This course example uses a fimbrial protein from Xylella fastidiosa, a bacterium that causes disease in plants. The chain may be only one domain of the full protein. Residues are numbered sequentially along each chain.

Target sequence: MSVAEADQGLISVRIDATQDKSMLPGVLGITPATDAASNVGIELVDVLNGNEHKIVFGQAIALGRTPVNASSTLQLPMRGRYIQTQTGKVGPGTANGTATFTVEYQ

The binder is a nanobody, a single antibody domain that reaches its target with three loops (CDR1, CDR2 and CDR3) and, here, part of its framework. Every structure and every binding effect below was computed; none was measured in an experiment.

Starting nanobody: QVQLVESGGGLVQAGGSLRLSCAASGSISSIDRTGWYRQAPGKERELVAAISSSGGSTYYADSVKGRFTISRDNAKNTVYLQMNSLKPEDTAVYYCAALTKNNRRVYWGQGTQVTVSS

Backbone model:
């Protein structure tokens, strides 16, 4: 379905981040620094439809189709939390992370 | 710039075995770790096993320990997942993923279906 009068496209968001070395799903690695915490990462989830889903970095999340004749708001609620990424002791320090959101229209 | 191609999925009876392969191409030297993930319908993608590029470090999810073995063949740039004593609960699409050394980007394969019938 790709005609002009069906002028609706799928809106999606791709989230990219530095994946933690643990490779745990949805966990981004904290920014390296001499005072950075150890054995900790930041787990990102979306909260679509009220349930948490771990983010798959690099994979698009479909949000919905834009209506032909109306403005609309599409939302992606999210949460972030710290988690321990390796057995042993969590080390103290800074724990900052960065994620990039890319909106895609298809 | 890493491409991953999974193979070896299929239909197998409970108690059976399959071997999955993940062949890597492109910037092979940039790979730090390779992992196998799986995702069943309606469930979240979970990490099943991972192996460092040196082969010296492995990880297994508790649900597969003792049944699955991850390994690598450096000459073929291929990572394998040997799956033994398969259960219906192992039914999923299995994805190979590679984590790069510097910027820790993740590259995904397209997935291979594994179906375990009871």
């Amino acid at each position: 379905m790709s005609v002009a009068e069906a002028d609706q496209g799928l809106i999606s968001v791709r989230i990219d981040a530095t994946q933690d070395k643990s490779m745990l799903p949805g966990v981004l690695g904290i920014t390296p620094a001499t005072d950075a915490a150890s054995n900790v990462g930041i787990e990102l989830v979306d909260v679509l439809n009220g349930n948490e889903h771990k983010i798959v970095f690099g994979q698009a999340i479909a949000l919905g189709r834009t209506p032909v004749n109306a403005s609309s708001t599409l939302q992606l609620p999210m949460r972030g939390r710290y988690i321990q990424t390796q057995t042993g002791k969590v080390g103290p320090g800074t724990a900052n992370g960065t994620a990039t959101f890319t909106v895609e229209y298809q | 710039q890493v491409q991953l191609v999974e193979s070896g999925g299929g239909l197998v009876q409970a108690g059976g075995s399959l071997r999955l392969s993940c062949a890597a191409s492109g910037s092979i030297s940039s790979i730090d770790r390779t992992g196998w993930y799986r995702q069943a319908p309606g469930k979240e993608r979970e990490l099943v096993a991972a192996i460092s590029s040196s082969g010296g470090s492995t990880y297994y999810a508790d649900s597969v320990k003792g049944r699955f073995t991850i390994s690598r063949d450096n000459a073929k740039n291929t990572v394998y997942l040997q799956m033994n004593s398969l259960k219906p609960e192992d039914t999923a699409v299995y994805y190979c993923a590679a984590l790069t050394k510097n910027n820790r980007r993740v590259y995904w394969g397209q997935g291979t279906q594994v179906t375990v019938s009871s």

The site is formed by two stretches of the target. The first, D16 to P25, offers polar T18 and Q19, positively charged K21 and oily M23, L24 and P25. The second, E52 to Q59, includes H53, K54, V56 and F57.

In the starting model, the binder's R33 (CDR1) hydrogen-bonded through its side chain to the backbone of K21 and lay against M23. L99, R104 and V106 (CDR3) covered T18, Q19 and M23. From the framework, Y37 and L47 met M23, E44 met H53 and K54, and W108 met V56 and F57.

Each design below changed the current lead, meaning the best design so far, by one or two swaps.

Design 1: D32N + L99I

This pair was a poorer predicted binder than the current lead, the starting nanobody, which was kept. D32, in CDR1, sat near the target's K21 with little contact, while L99, in CDR3, packed against Q19 and M23. The model gave no reliable placement for the new side chains. One possible reason is that N32 gave up a negative charge near positive K21, but the two swaps cannot be separated.

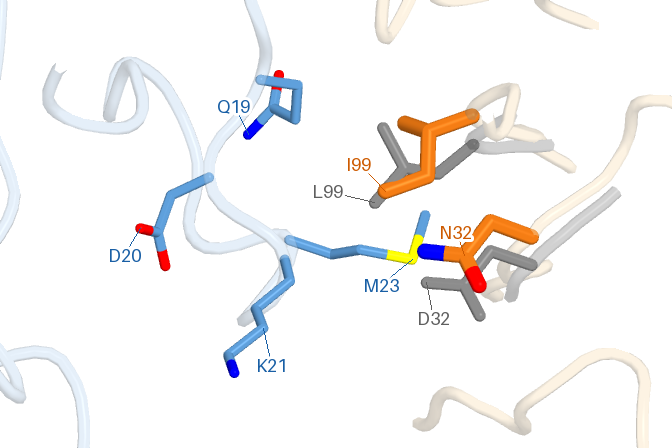
Close-up of L99I and D32N, with the old side chains in gray, the new ones in orange and the target's Q19, D20, K21 and M23 in blue. These views use one predicted model apiece and draw its polar contacts as dashes; a bond that most other predictions lack is treated as absent in the text.

Design 2: G35D

The swap was predicted to weaken binding by a large margin, and the lead was unchanged. G35 lies in CDR1, where it made only slight contact with the target's M23. Aspartate added both bulk and a negative charge, and the contacts of the variant could not be read with confidence. A charged group probably suits the neighborhood of an oily methionine poorly.

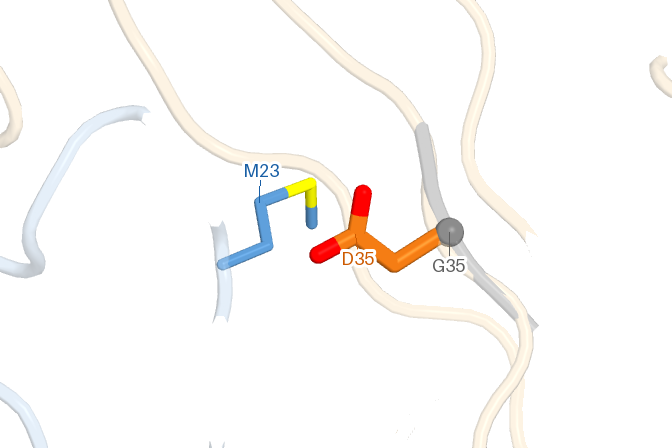
Close-up of G35D, laid onto the earlier design's pose, with the target's M23.

Design 3: V106Y

Here the result was a far poorer predicted binder, so V106 stayed in the lead. This CDR3 valine packed against the target's Q19. Tyrosine replaced a compact side chain with a large aromatic ring, and no trustworthy pose came out of the modelling. The ring may simply have been too big for the space beside Q19.

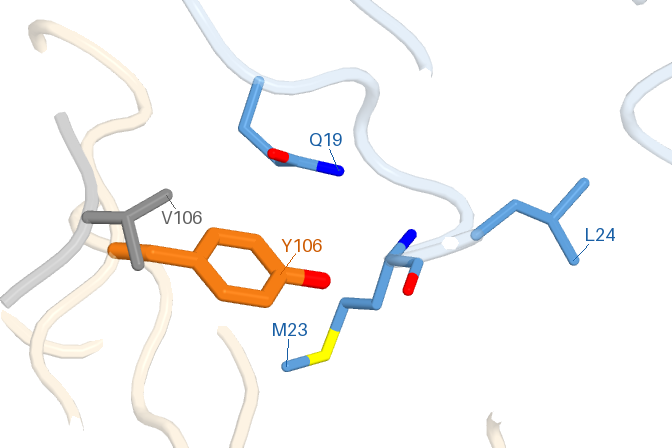
Close-up of V106Y, with the target's Q19, M23 and L24.

Design 4: A97V

Binding was predicted to weaken greatly, and the lead kept its alanine. A97 sits at the start of CDR3, just within reach of the target's M23. Valine is only modestly larger and just as oily, yet the model could not place the variant with confidence. Since polarity hardly changed, the added size is the likelier problem.

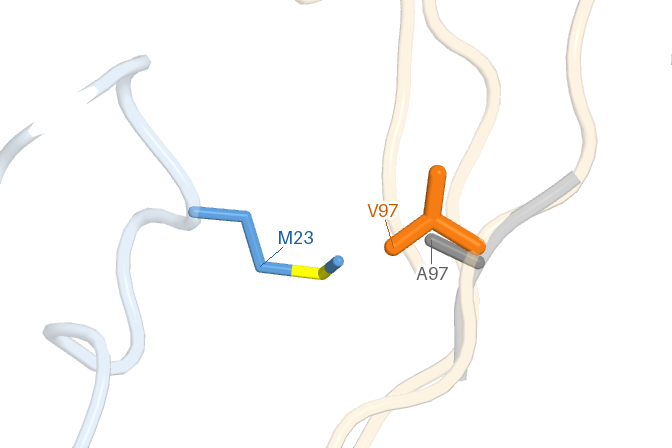
Close-up of A97V, with the target's M23.

Design 5: T34R + N103R

This double swap made a poorer predicted binder, and neither change was carried forward. T34, in CDR1, lay close to the target's M23, and N103, in CDR3, lay close to T18; neither contact was substantial. No dependable contacts could be assigned to the two arginines. They may have put too much positive charge near the target's K21, though the pair does not show which one mattered.

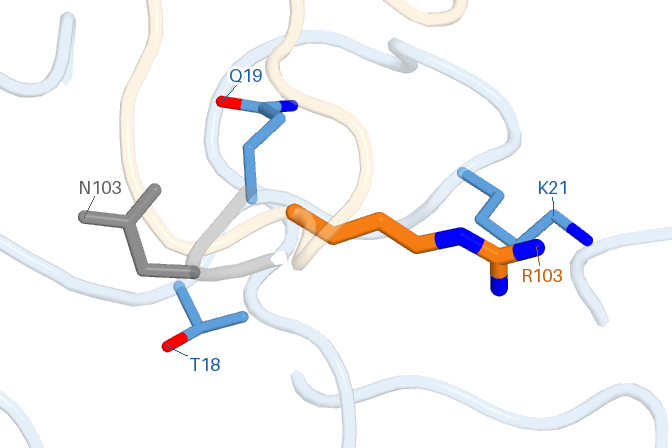
Close-up of N103R, laid onto the earlier design's pose, with the target's T18, Q19 and K21.

Design 6: R33I

The swap produced a much poorer predicted binder, leaving the lead as it was. R33, in CDR1, had used its side chain to hydrogen-bond to the backbone of the target's K21 while also packing on M23. Isoleucine is oily enough for M23 but cannot make a side-chain hydrogen bond, which may explain the loss. The variant's own contacts were too uncertain to check this.

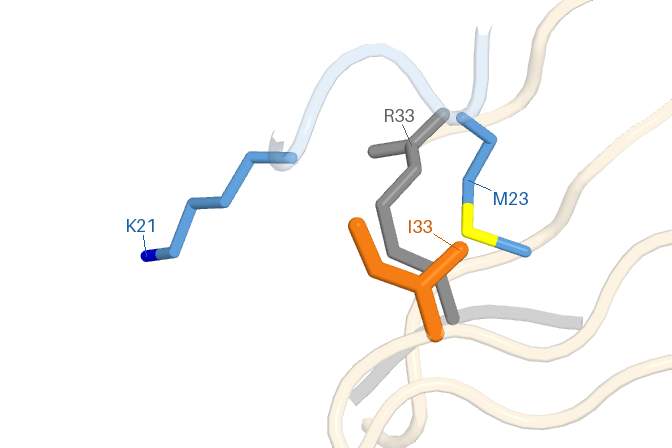
Close-up of R33I, with the target's K21 and M23.

Design 7: V106I

This was a better predicted binder, and I106 became part of the current lead. In CDR3, V106 had packed against the target's Q19 alone; I106 kept that contact and also reached F57. Isoleucine is slightly longer than valine and equally oily, so the gain plausibly came from covering a little more of the target's surface.

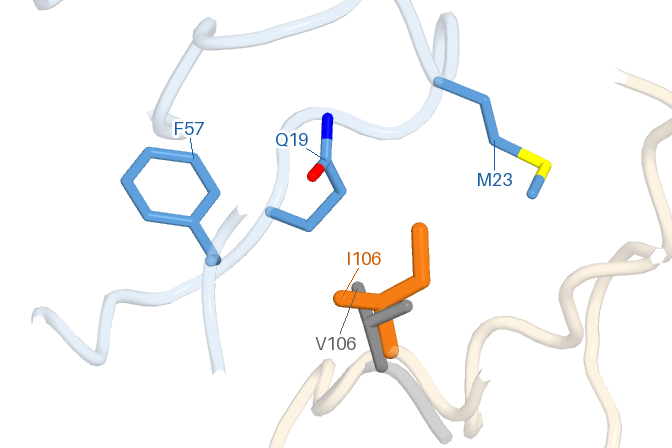
Close-up of V106I, with the target's Q19, M23 and F57.

Design 8: A50H

With this swap, binding was predicted to strengthen, and H50 joined I106 in the lead. A50, in CDR2, had made only marginal contact with the target's M23. H50 packed properly on M23, and its side chain hydrogen-bonded to the backbone of S22. Elsewhere, R33 lost its hydrogen bond to the backbone of K21. The larger, polar ring probably gained more at this edge than the loss cost.

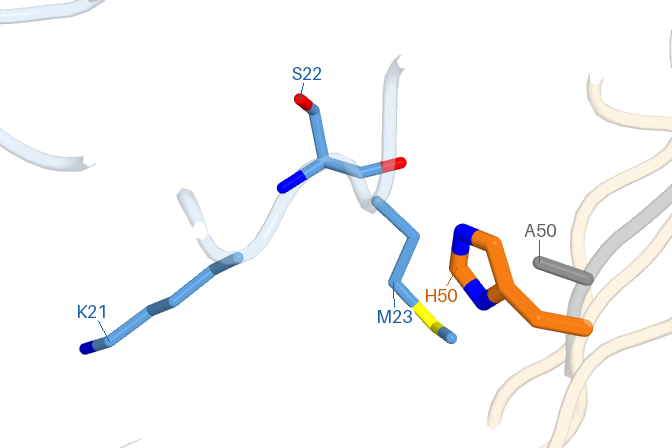
Close-up of A50H, with the target's K21, S22 and M23.

Design 9: R33Y

The outcome was a far poorer predicted binder, and R33 remained. In the current lead this CDR1 arginine packed on the target's M23 but no longer bonded to K21. Tyrosine can also pack and hydrogen-bond, yet its placement was unclear. A stiff aromatic ring may fit less well here than a long, flexible chain.

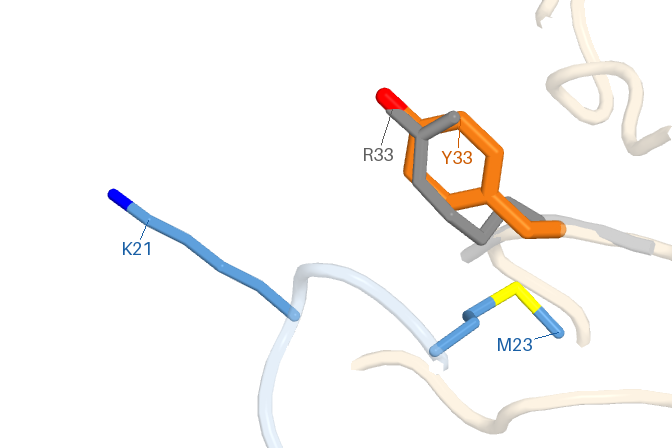
Close-up of R33Y, with the target's K21 and M23.

Design 10: R33K + R104P

Together these swaps gave a better predicted binder, and both entered the lead beside I106 and H50. In CDR1, K33 still packed on the target's M23 and restored a side-chain hydrogen bond to the backbone of K21. In CDR3, P104 kept the packing on T18 and K21 and the backbone-to-backbone hydrogen bond with Q19. L99 also gained contact with K21. Removing R104's positive charge from beside positive K21 may have helped, but the share due to each swap is unknown.

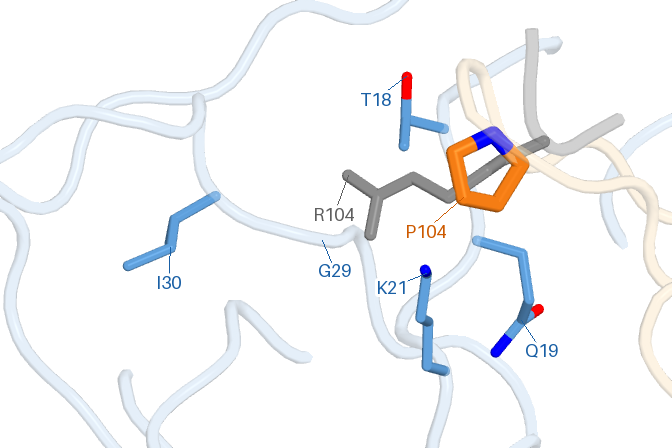
Close-up of R104P, with the target's T18, Q19, K21, G29 and I30.

Design 11: G35N

Asparagine at this position was predicted to weaken binding severely, so the lead kept G35. The CDR1 glycine still made only light contact with the target's M23. Asparagine is uncharged but about as large as aspartate, and again no convincing pose emerged. A bulky polar group seems a poor match for this spot.

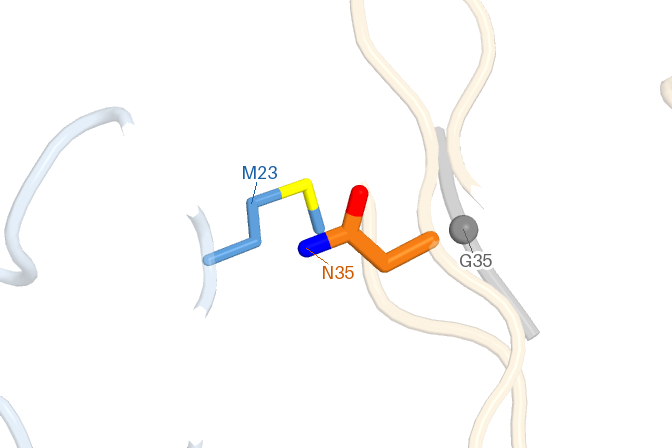
Close-up of G35N, laid onto the earlier design's pose, with the target's M23.

Design 12: I106Y

This swap made a far poorer predicted binder, and I106 was retained. In the current lead, I106 in CDR3 packed on the target's Q19, its earlier contact with F57 no longer being modelled. Tyrosine's contacts could not be settled. As with the valine-to-tyrosine swap, the size of the ring is the simplest suspect.

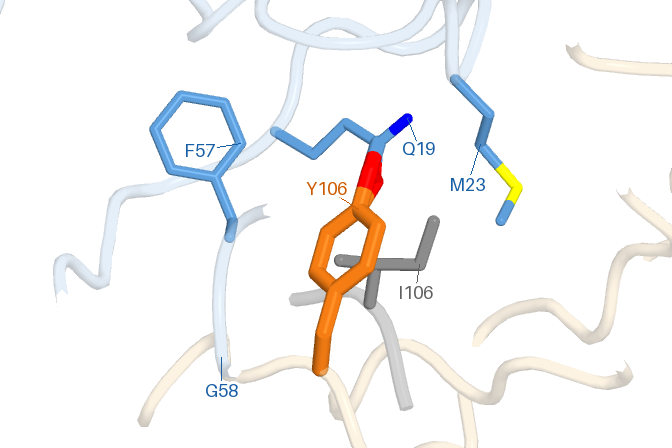
Close-up of I106Y, with the target's Q19, M23, F57 and G58.

Design 13: H50R + I106V

The pair was predicted to weaken binding by a wide margin, and neither swap was kept. H50, in CDR2, packed on the target's M23, and I106, in CDR3, packed on Q19. The variant had no well-defined contacts. Arginine brought a longer, fully charged chain next to oily M23, which may have hurt; valine also trimmed the contact surface at 106. How much each contributed is unresolved.

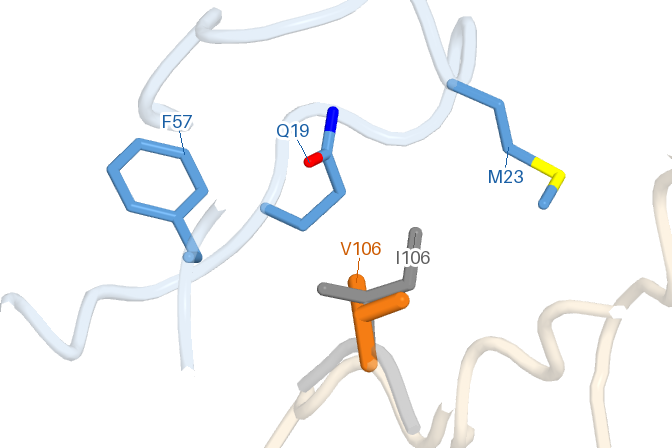
Close-up of I106V, laid onto the earlier design's pose, with the target's Q19, M23 and F57.

Design 14: P104D + I106F

This was a much poorer predicted binder, and the lead stood. Yet its modelled contacts looked respectable. In CDR3, D104 kept T18 and the backbone bond with Q19, and exchanged packing on the target's K21 for a salt bridge to it. F106 held Q19 and added M23, and Y37 gained P25. Only R45's contact with V56 disappeared elsewhere. These contacts do not explain so large a drop, nor do they show which swap caused it.

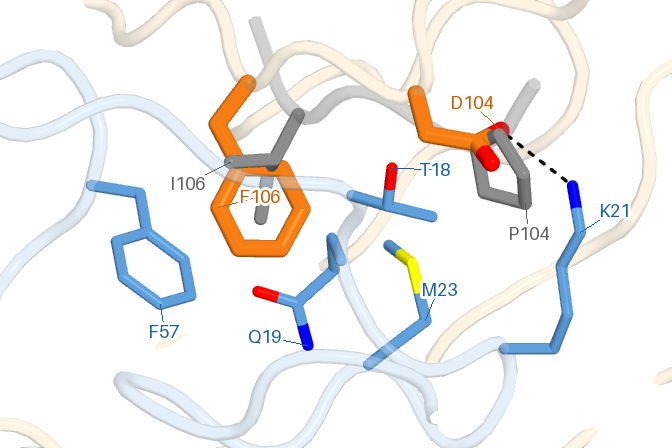
Close-up of P104D and I106F, with the target's T18, Q19, K21, M23 and F57.

Design 15: G35A

Predicted binding was essentially unchanged, so the lead kept G35. In CDR1, the glycine had only brushed the target's M23, whereas A35 packed on it. Alanine adds a single small, oily group, which the site apparently accommodates. The extra contact brought no predicted benefit.

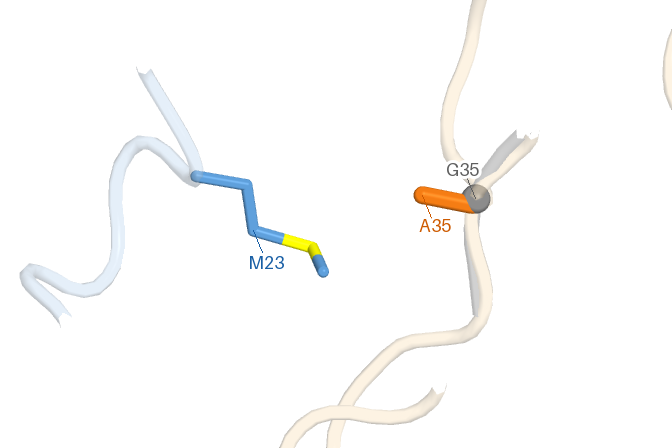
Close-up of G35A, with the target's M23.

Design 16: L99G + N103S

The two swaps gave a far poorer predicted binder, and both were dropped. In CDR3, L99 packed on the target's Q19, K21 and M23, while N103 hydrogen-bonded to T18. Nothing reliable could be said about the new contacts. Glycine has no side chain with which to replace leucine's oily surface, a likely contributor, although the serine swap may have mattered too.

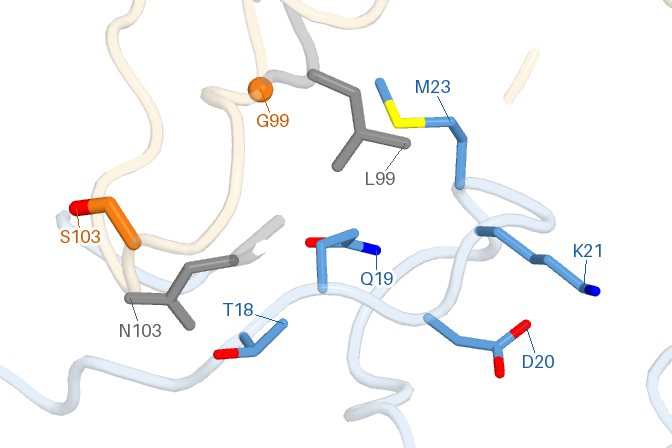
Close-up of L99G and N103S, with the target's T18, Q19, D20, K21 and M23.

Design 17: L99F

On its own, this swap was predicted to weaken binding, and L99 stayed. F99, in CDR3, kept all three of leucine's target contacts, Q19, K21 and M23, and added D20. Y37 also gained P25, while P104 lost its packing on K21. The tally of contacts does not account for the result; perhaps the bulkier aromatic ring fits less comfortably.

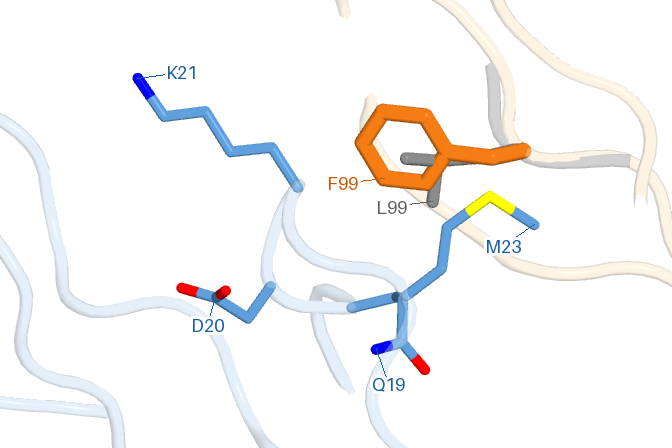
Close-up of L99F, with the target's Q19, D20, K21 and M23.

Design 18: D32F + L99I

This combination was a far poorer predicted binder, and the lead was untouched. F32, in CDR1, packed on the target's K21, which D32 had scarcely met. In CDR3, however, I99 kept Q19 and M23 but lost K21, and P104 lost K21 as well. Replacing an acid near that lysine with an oily ring may have contributed, but the effects of the two swaps remain entangled.

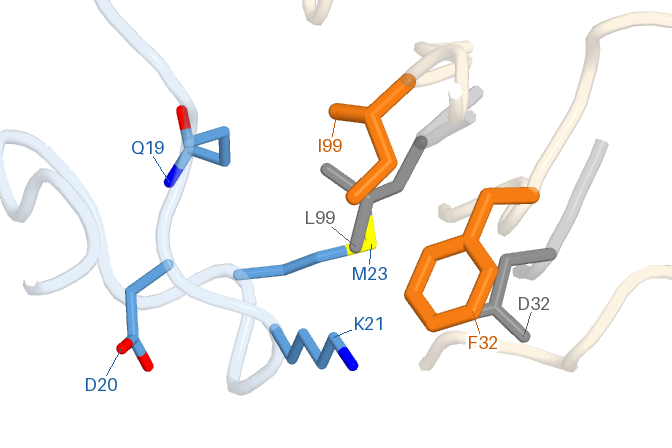
Close-up of L99I and D32F, with the target's Q19, D20, K21 and M23.

Design 19: K33D

The swap yielded a poorer predicted binder, so K33 was kept. This CDR1 lysine had bonded through its side chain to the backbone of the target's K21 and packed on M23; D33 made only faint contact with either. Neighboring D32 gained a salt bridge with K21, and L47 gained P25, but these did not make up the difference. The shorter side chain probably could not reach as far.

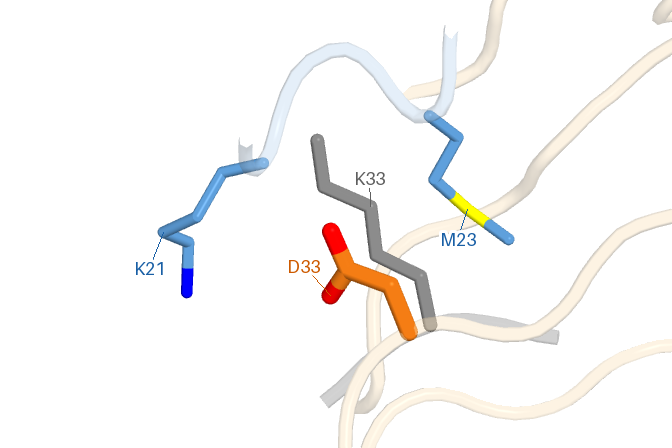
Close-up of K33D, with the target's K21 and M23.

The best design

The best design overall was the lead carrying R33K, A50H, R104P and V106I. It was a far better predicted binder than the starting nanobody, and its modelled interface was moderately confident.

Best design sequence: QVQLVESGGGLVQAGGSLRLSCAASGSISSIDKTGWYRQAPGKERELVAHISSSGGSTYYADSVKGRFTISRDNAKNTVYLQMNSLKPEDTAVYYCAALTKNNPRIYWGQGTQVTVSS

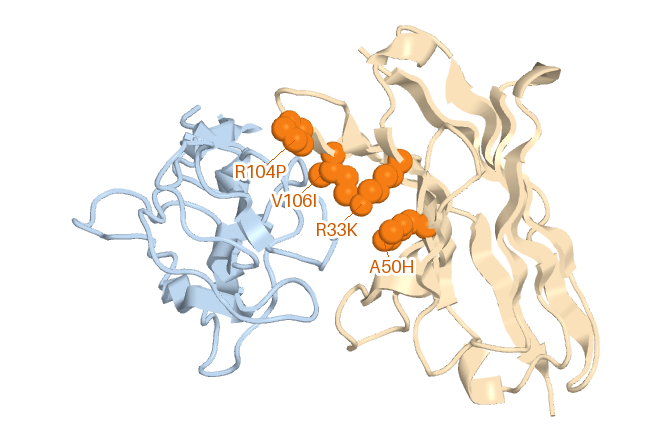
The whole final complex, with the target in pale blue, the binder in pale orange and the side chains that differ from the start as orange spheres.

What this target wants from a binder

The predictions favor a binder that covers M23 with oily surface and meets K21 with long, flexible side chains. At 33, arginine and lysine both served in lead designs, while isoleucine, tyrosine and aspartate were all poorer.

At 99, leucine is favored. Phenylalanine alone was poorer; isoleucine and glycine also lost, but only alongside other swaps. At 106, a compact oily side chain is preferred: isoleucine improved on valine, and tyrosine failed against both. Phenylalanine was tried only with P104D, so its own effect is unknown.

At 50, histidine improved on alanine by packing on M23; arginine did poorly, though only with I106V. At 104, proline is a reasonable choice, but it arrived with R33K, and aspartate's failure came with I106F.

Space looks tight at 35 and 97. Glycine or alanine suits 35, whereas aspartate and asparagine do not; at 97, alanine outdid valine, the only alternative tried. It also seems prudent to keep D32, T34 and N103, though their replacements were tested only in pairs.

The framework residues Y37, E44, R45, L47 and W108 were never swapped. In the final model they reach M23, H53, K54, V56, F57 and Q59, so keeping them is sensible but untested. Above all, the predictions advise against bulky or polar groups at the tight positions, and against judging a swap by its number of contacts alone.